# An antibody Fv against SdhE, mutation by mutation

The surface we looked at was an arginine-rich stretch of helix and loop, with a tryptophan in its midst, on the bacterial FAD assembly factor SdhE. The binder covering it was an antibody Fv.

Target sequence: MTEHDDARSRWRCRRGMKELDILLERFLESRFAAMDGRQKAVFSDFLNLSDPQLADFLLNGVVPADADCKELVEQILSCTHD

Starting design: VH: QVQLQESGPGLVKPSETLSLTCTVSGFSHDGYTWHWVRQAPGKGLEWLGVIFLSGSTYYNTPFTSRLTISVDTSKNQFSLKLSSVTAADTAVYYCARDYGRAFDHWGQGTLVTVSS VL: EIVLTQSPDFQSVTPKEKVTITCRASQSVGTNLHWYQQKPDQSPKLLIKHASTLQSGIPSRFSGSGSGTDFTLTINSLEAEDAATYYCQQAYDMPGTFGQGTKLEIK

This is the structural model for those sequences.
């Protein structure tokens, strides 16, 4: 069930914080479908982080120490540009 | 303000398909997804499924073979079809909007009775 | 599947008393736990989101607390209009699940 796992990730992107929700939704629409299973697993783990941690990485300029997380954050942030 | 209104037949025969429509007034935008929840008489709330903005759906496990949720964006409507119904499907059916995975708006509910 | 168990199933309460309802999850849901009120013949109404955030328009006598597996809804001076059934819902994983409900009646 890749469709089930994808639906779960889409659900978990809904944080109830407008700025996070916009960023994550743009990522879902642009890049998520093309990701392989490893990349999707990294994303699923990222979504287990708390909203303050997500805000630190995505909104407040904190750079993750973990290389996979850092790469993912860079991909998400690249979707905020036209 | 977003408002939701369920509509459809109140009586359905066993083995037939239960079909409901949720009409949404107001504006939809990226922050919202739409759910169906039901409540058997005297019982608790049971989540049935969701449709995301992408058109993707996900159904609660007991319903995966019988449930279809669809959207008609030209009419601002979401639909529920539940096939092969039995008396156990007698319930009040609600549509609901989520924001931040909380259901902040609910329809008034419509009772569907499954009876011969 | 994440199972939510509410306590009590039923409570007869006196106006102006403090009422506490609990919800226990079979595994951690973080703060992804919401509370709803349902009066007879009405739709559910969101009271508390994300364990402790009061929904707009809900009286301040309602509060929520907890994280992980143990959550509490508190009514700090019960009003007669608070007679209803209360449900918790986890939204950590899919499918989102509800507790079995707690019915409050006025003595």
């Amino acid at each position: 069930m890749t469709e089930h796992d994808d639906a779960r990730s889409r659900w978990r992107c809904r944080r109830g914080m407008k700025e996070l929700d916009i960023l994550l939704e743009r990522f879902l629409e642009s890049r998520f479908a093309a990701m392989d299973g490893r990349q999707k697993a990294v994303f699923s783990d990222f979504l287990n982080l708390s909203d303050p941690q997500l805000a630190d990485f995505l909104l407040n300029g904190v750079v993750p120490a973990d290389a996979d997380c850092k790469e993912l954050v860079e991909q998400i942030l690249s979707c905020t540009h036209d | 303000q977003v408002q939701l209104q369920e509509s459809g037949p109140g009586l359905v025969k066993p083995s037939e398909t239960l079909s409901l429509t949720c009409t949404v007034s107001g504006f939809s935008h990226d922050g919202y997804t739409w759910h169906w929840v039901r409540q058997a008489p005297g019982k608790g709330l049971e989540w049935l499924g969701v449709i995301f903005l992408s058109g993707s759906t996900y159904y609660n496990t007991p319903f995966t073979s019988r449930l279809t949720i669809s959207v008609d964006t030209s009419k601002n409507q979401f639909s529920l079809k539940l096939s092969s119904v039995t008396a156990a499907d007698t319930a009040v059916y609600y549509c609901a909007r989520d924001y931040g995975r909380a259901f902040d708006h609910w329809g008034q509910g419509t009772l569907v009775t499954v009876s011969s | 599947e994440i199972v939510l168990t509410q306590s009590p199933d039923f409570q007869s309460v006196t106006p102006k008393e403090k009422v506490t309802i609990t919800c226990r999850a079979s595994q951690s849901v973080g703060t992804n736990l919401h509370w709803y009120q349902q009066k007879p013949d009405q739709s559910p109404k969101l009271l508390i989101k994300h364990a402790s955030t009061l929904q707009s328009g809900i009286p301040s006598r309602f509060s929520g607390s907890g994280s992980g597996t143990d959550f509490t809804l508190t009514i700090n001076s019960l009003e007669a209009e608070d007679a209803a059934t209360y449900y918790c819902q986890q939204a950590y994983d899919m499918p989102g699940t509800f507790g079995q409900g707690t019915k409050l009646e006025i003595k």

All structures and binding outcomes here were computed, and none was measured. Binder residues are marked HC or LC, for heavy or light chain, and numbered sequentially along each chain; unmarked residues are the target's.

At the start, HC F52, HC R101, LC A91 and LC M94 surrounded the target's W11, while HC D98 and LC D93 formed salt bridges with R14 and R8, respectively. Each mutant was made from the running best and compared with it.

## LC D93Q

When LC D93Q was introduced, the predicted complex was weaker. The CDR-L3 aspartate had rested against R8 and paired with its charge. The mutant could not be placed reliably, so losing that salt bridge was only the likely explanation. The aspartate stayed.

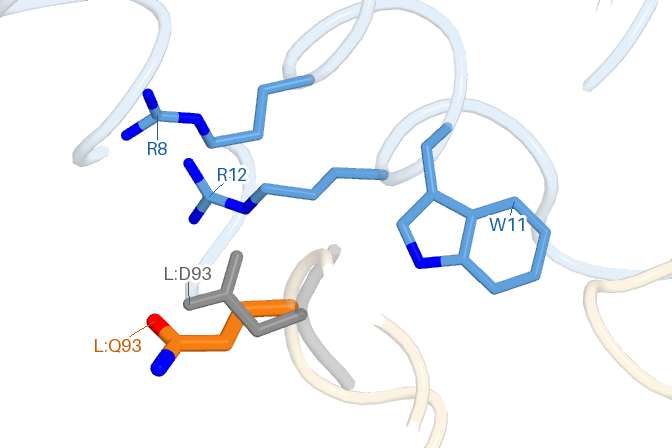
LC D93Q, with the old side chain gray, the new one orange, and target residues R8, W11 and R12 blue. Only one of the repeated predictions is pictured each time, with dashes for its possible hydrogen bonds; the text counts only contacts that most of the models share.

## LC Y92E

For the LC Y92E mutant, predicted binding strength grew greatly. The CDR-L3 tyrosine had leaned on R12 and hydrogen-bonded to it through the backbone; glutamate instead formed a salt bridge with R8. Elsewhere, HC T33 gained a hydrogen bond to R14 and HC L53 reached E25 and E29, although HC Y58 lost its hydrogen bond to H4. Another carboxylate probably suited this positively charged helix. The mutant became the running best.

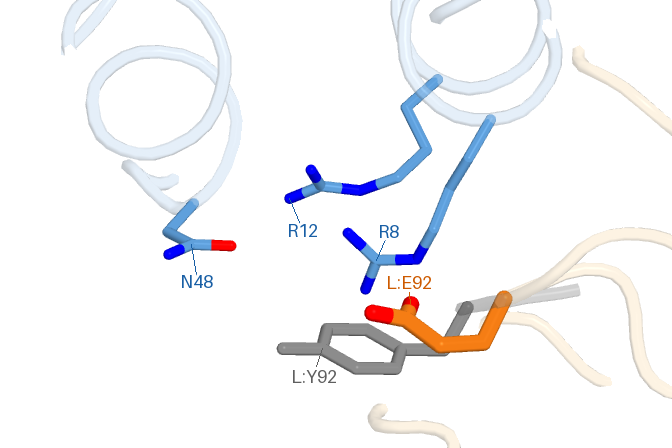
LC Y92E with target residues R8, R12 and N48.

## HC G31Y

With HC G31Y, the computed verdict for binding was essentially no change. In the running best, this CDR-H1 glycine had no consistent partner. Tyrosine touched I22 and made a backbone hydrogen bond to R14, but these contacts brought no evident benefit, and glycine remained.

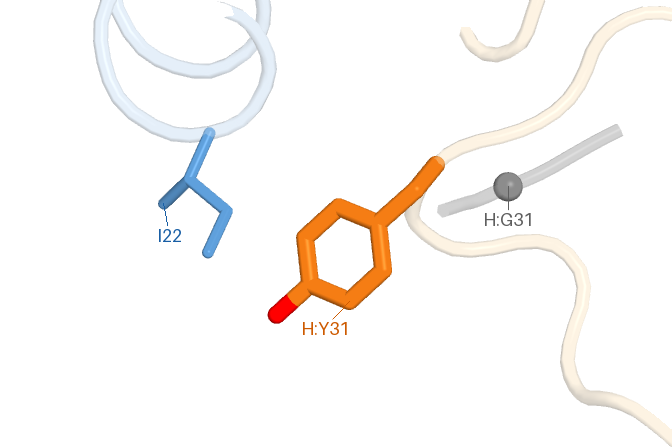
HC G31Y beside target residue I22.

## HC F52Y

When HC F52Y went in, the modelled complex was far weaker. The CDR-H2 phenylalanine had nestled against A7, R10 and W11, and tyrosine kept only R10. Despite new contacts to R14 elsewhere, HC L53 left E25 and E29, and HC S54 lost its hydrogen bond to R10. The added hydroxyl seemed a poor fit for this snug site, so phenylalanine was kept.

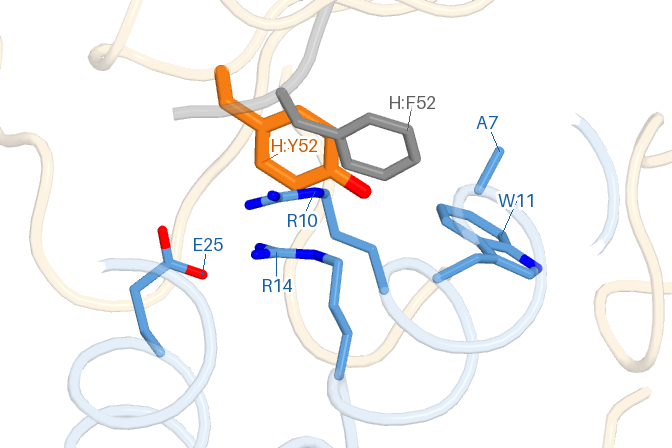
HC F52Y among target residues A7, R10, W11, R14 and E25.

## HC G100L and HC R101G

For the mutant combining HC G100L and HC R101G, expected binding strength shrank sharply. In CDR-H3, the glycine had just brushed the target's R14–G16 loop, while the arginine had lain against W11 and R12 and hydrogen-bonded to the R14 backbone. No dependable structure emerged to separate the effect of adding bulk from that of removing it. Both mutations were dropped.

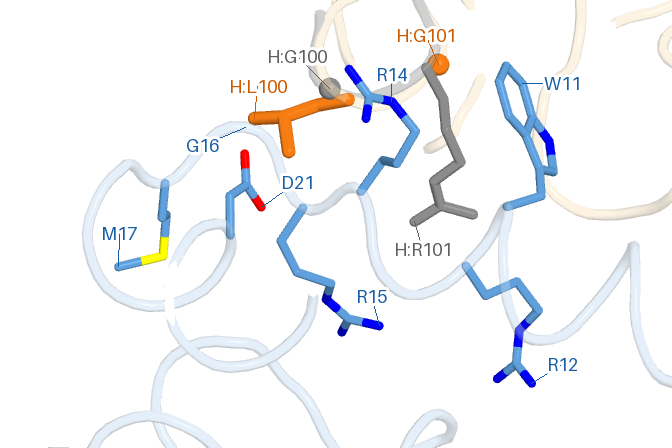
HC G100L and HC R101G laid onto the earlier design's pose, with target residues including W11, R12, R14 and G16.

## LC M94A

With LC M94A, the prediction for binding was impairment. The CDR-L3 methionine had pressed against W11 and made a backbone hydrogen bond to H4. Alanine offered only a backbone hydrogen bond to W11, and CDR-H2 lost contacts with A7, R10 and E29. A methyl group was probably too small to cover the tryptophan, and the running best stood.

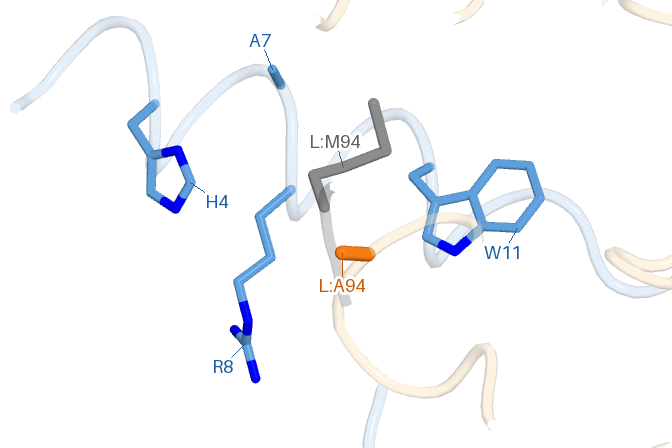
LC M94A with target residues H4, A7, R8 and W11.

## HC Y58F and HC R101S

When HC Y58F and HC R101S were introduced together, the predicted complex was much weaker. In CDR-H2, phenylalanine kept the tyrosine's contacts with H4 and A7 but lost E3. Serine still met W11 and the R14 backbone but no longer reached R12, and both HC T33 and HC D98 lost hydrogen bonds to R14. The shorter side chain may have loosened the hold on the loop, though neither mutation was isolated. Neither was kept.

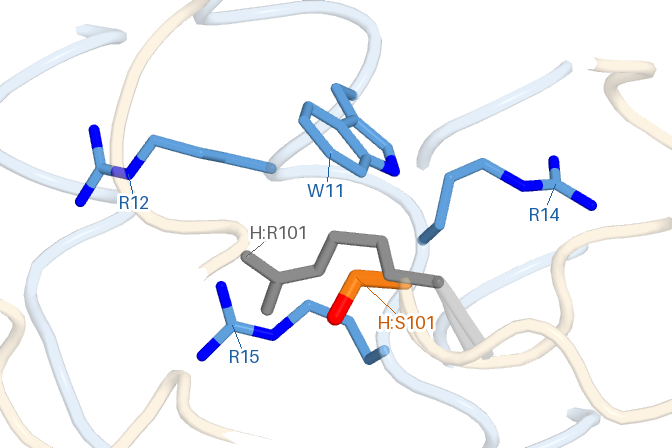
HC R101S with target residues W11, R12, R14 and R15.

## HC S56W and HC D98N

For HC S56W with HC D98N, computed binding strength persisted at about the same level. The CDR-H2 tryptophan added A7 to the serine's contact with R10, while HC F52 lost both. In CDR-H3, asparagine stayed against W11 but gave up the aspartate's contacts with R14, including the salt bridge. A gain may have offset a loss, or both mutations may have mattered little. The running best was unchanged.

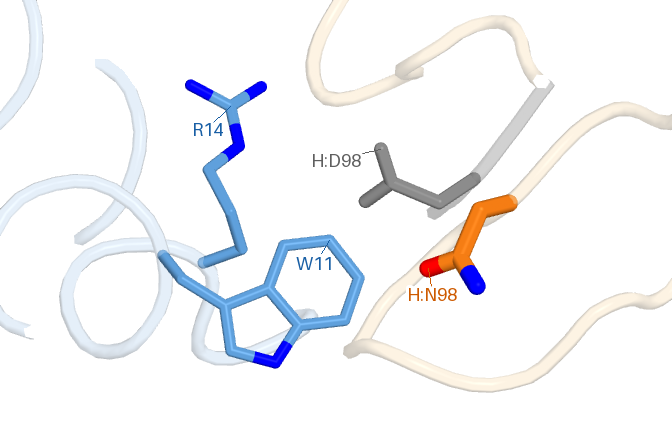
HC D98N beside target residues W11 and R14.

## HC Y58F and HC D98L

With HC Y58F and HC D98L, the modelled verdict was severe impairment. The tyrosine had covered E3, H4 and A7, and the aspartate had engaged W11 and R14. Unlike aspartate or asparagine, leucine offered no polar side chain near R14, a possible cost. But the mutant's placement was uncertain and the blame could not be divided, and the pair was discarded.

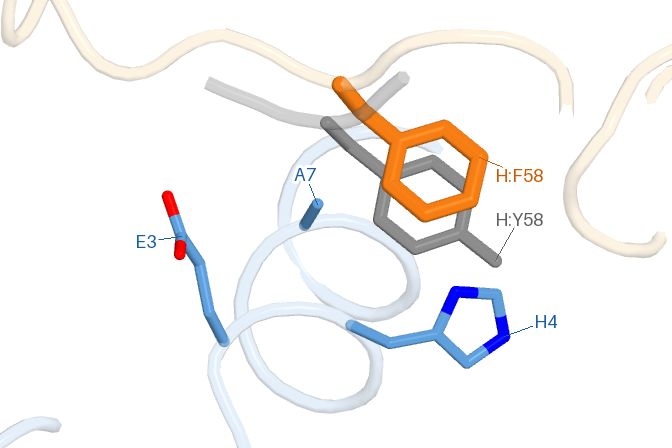
HC Y58F with target residues E3, H4 and A7.

## HC Y58Q and HC D98G

When HC Y58Q and HC D98G were made, the computed complex was far weaker. Glutamine removed the ring that had rested on H4 and A7, and glycine removed the carboxylate facing R14. Either could have hurt, but there were no trustworthy new contacts to tell us. Neither mutation went forward.

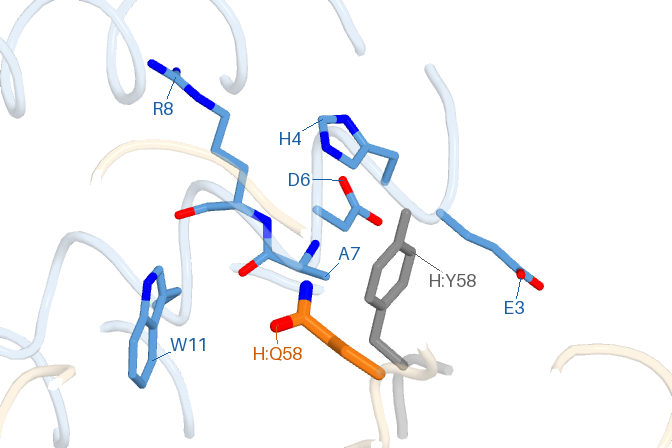
HC Y58Q laid onto the earlier design's pose, with target residues including E3, H4 and A7.

## HC R101Y

For the HC R101Y mutant, predicted binding strength fell steeply. The arginine had sat near the like charges of R12 and R15, so you might have expected a neutral residue to help. Tyrosine even kept the packing against W11 and R12, and hydrogen-bonded to R15 and the R12 backbone. However, the arginine's bond to the R14 backbone disappeared, and HC D98 lost some of its hold on R14. That arrangement apparently mattered more than the new hydrogen bonds, and arginine stayed.

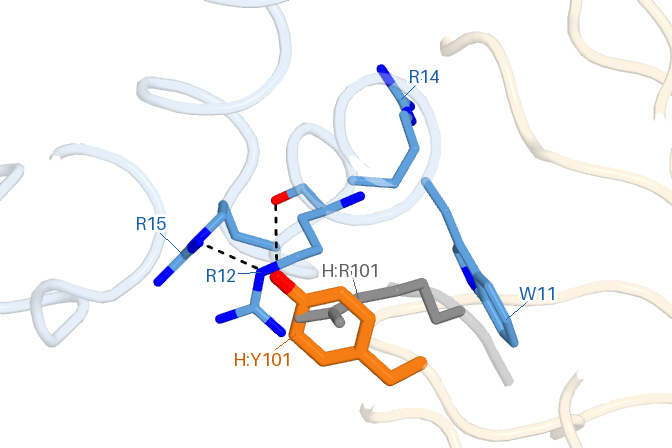
HC R101Y among target residues W11, R12, R14 and R15.

## HC F52Y and LC M94A

With HC F52Y and LC M94A combined, the prediction was a large impairment of binding. Both original side chains had touched W11, and each mutation alone had lost that packing. The same may have happened here, though no reliable arrangement was found. The pair was set aside.

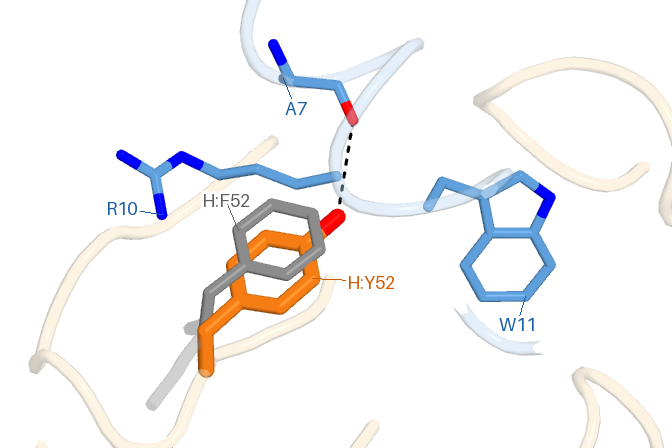
HC F52Y with target residues A7, R10 and W11.

## HC G100L

When HC G100L was introduced alone, the modelled complex was much weaker. Glycine had only grazed R14, R15 and G16, and the mutant's contacts could not be established. Leucine perhaps crowded that loop, or CDR-H3 needed a backbone shape that glycine allowed. Glycine was retained.

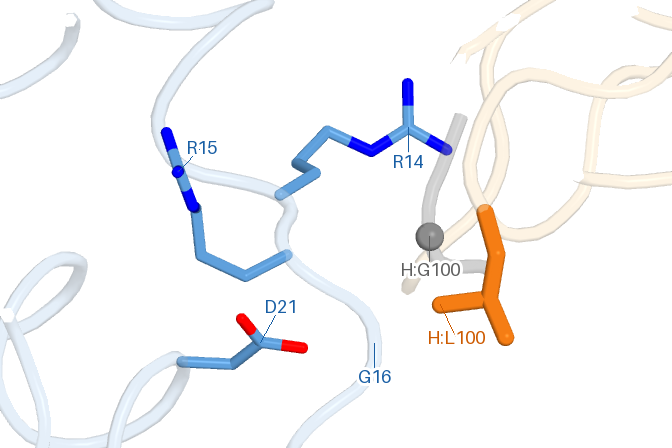
HC G100L near target residues R14, R15, G16 and D21.

## HC R101K and LC D93E

For HC R101K with LC D93E, expected binding strength dropped greatly. The arginine had engaged W11, R12 and the R14 backbone, and the aspartate had bonded to H4 and R8. Both charges were preserved, which suggested that shape or reach mattered at one or both sites, although the new geometry remained uncertain. Neither mutation was adopted.

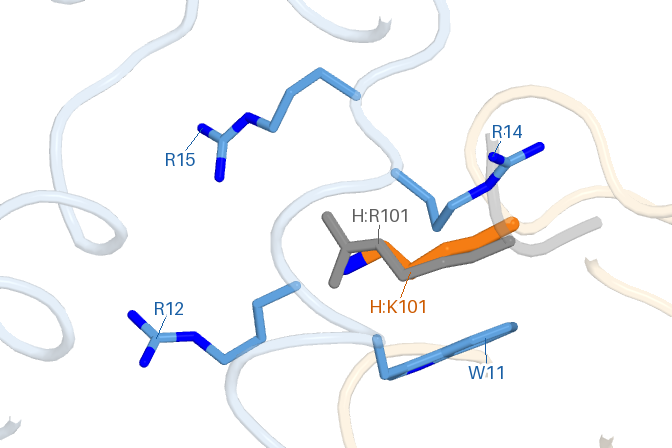
HC R101K with target residues W11, R12, R14 and R15.

## HC G31R and LC M94L

With HC G31R and LC M94L, the computed verdict for binding was improvement. Where glycine had lacked a regular partner, arginine formed a salt bridge with E29. Leucine preserved the methionine's contacts with H4 and W11 and added packing against A7. The charge pair, the hydrophobic fit or both could have helped, and the two mutations entered the running best together.

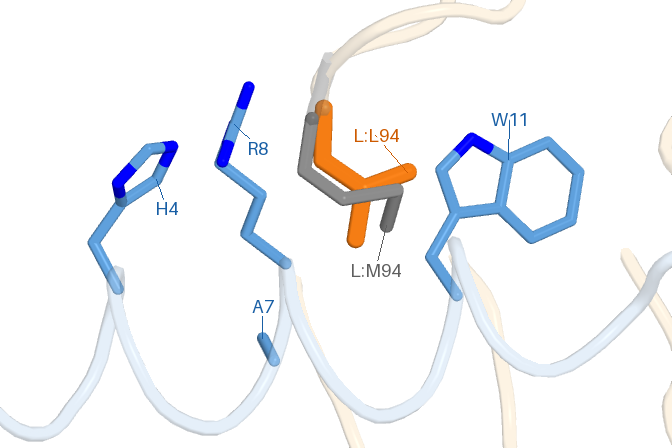
LC M94L with target residues H4, A7, R8 and W11.

## LC L94A

When LC L94A was introduced, the predicted complex was far weaker. Alanine still touched A7 but lost the leucine's packing against W11 and its backbone hydrogen bond to H4. As before, this position appeared to need a larger hydrophobic side chain, and leucine stayed.

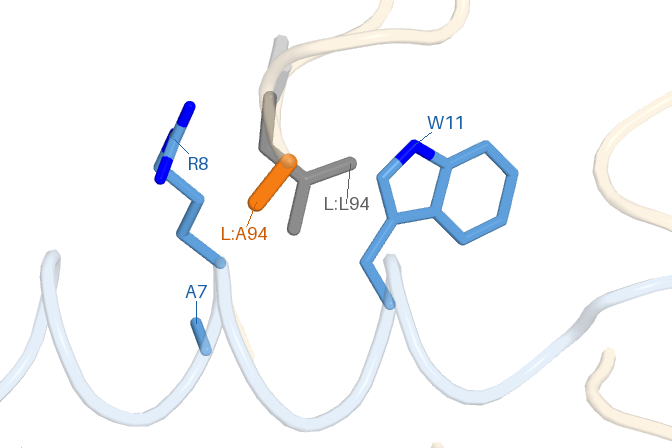
LC L94A with target residues A7, R8 and W11.

## The final design and what SdhE asked of a binder

The best design overall carried LC Y92E, HC G31R and LC M94L. It was predicted to bind far better than the start, with moderate confidence in its interface.

Final design: VH: QVQLQESGPGLVKPSETLSLTCTVSGFSHDRYTWHWVRQAPGKGLEWLGVIFLSGSTYYNTPFTSRLTISVDTSKNQFSLKLSSVTAADTAVYYCARDYGRAFDHWGQGTLVTVSS VL: EIVLTQSPDFQSVTPKEKVTITCRASQSVGTNLHWYQQKPDQSPKLLIKHASTLQSGIPSRFSGSGSGTDFTLTINSLEAEDAATYYCQQAEDLPGTFGQGTKLEIK

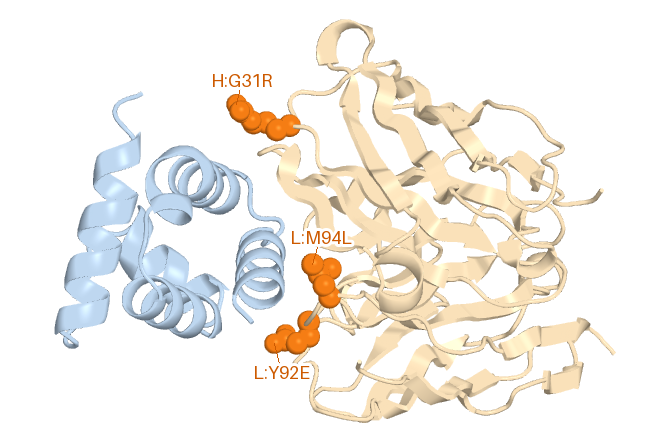
The whole final complex, with the target pale blue, the binder pale orange and the side chains that differ from the start as orange spheres.

The predictions favored hydrophobic packing around the target's A7 and W11, from phenylalanine at HC 52 and a sizeable side chain such as leucine at LC 94. They favored acids facing R8, with glutamate at LC 92 and aspartate at LC 93. Against the R14–G16 loop, they favored glycine at HC 100 and arginine at HC 101, despite the positive charge nearby.

HC R31 opposite E29, HC Y58 against H4 and A7, and HC D98 opposite R14 also belonged to the favored interface, though their separate contributions were never isolated. The choices to avoid, by these predictions, were tyrosine at HC 52 or HC 101, bulk at HC 100, neutral glutamine at LC 93 and alanine at LC 94.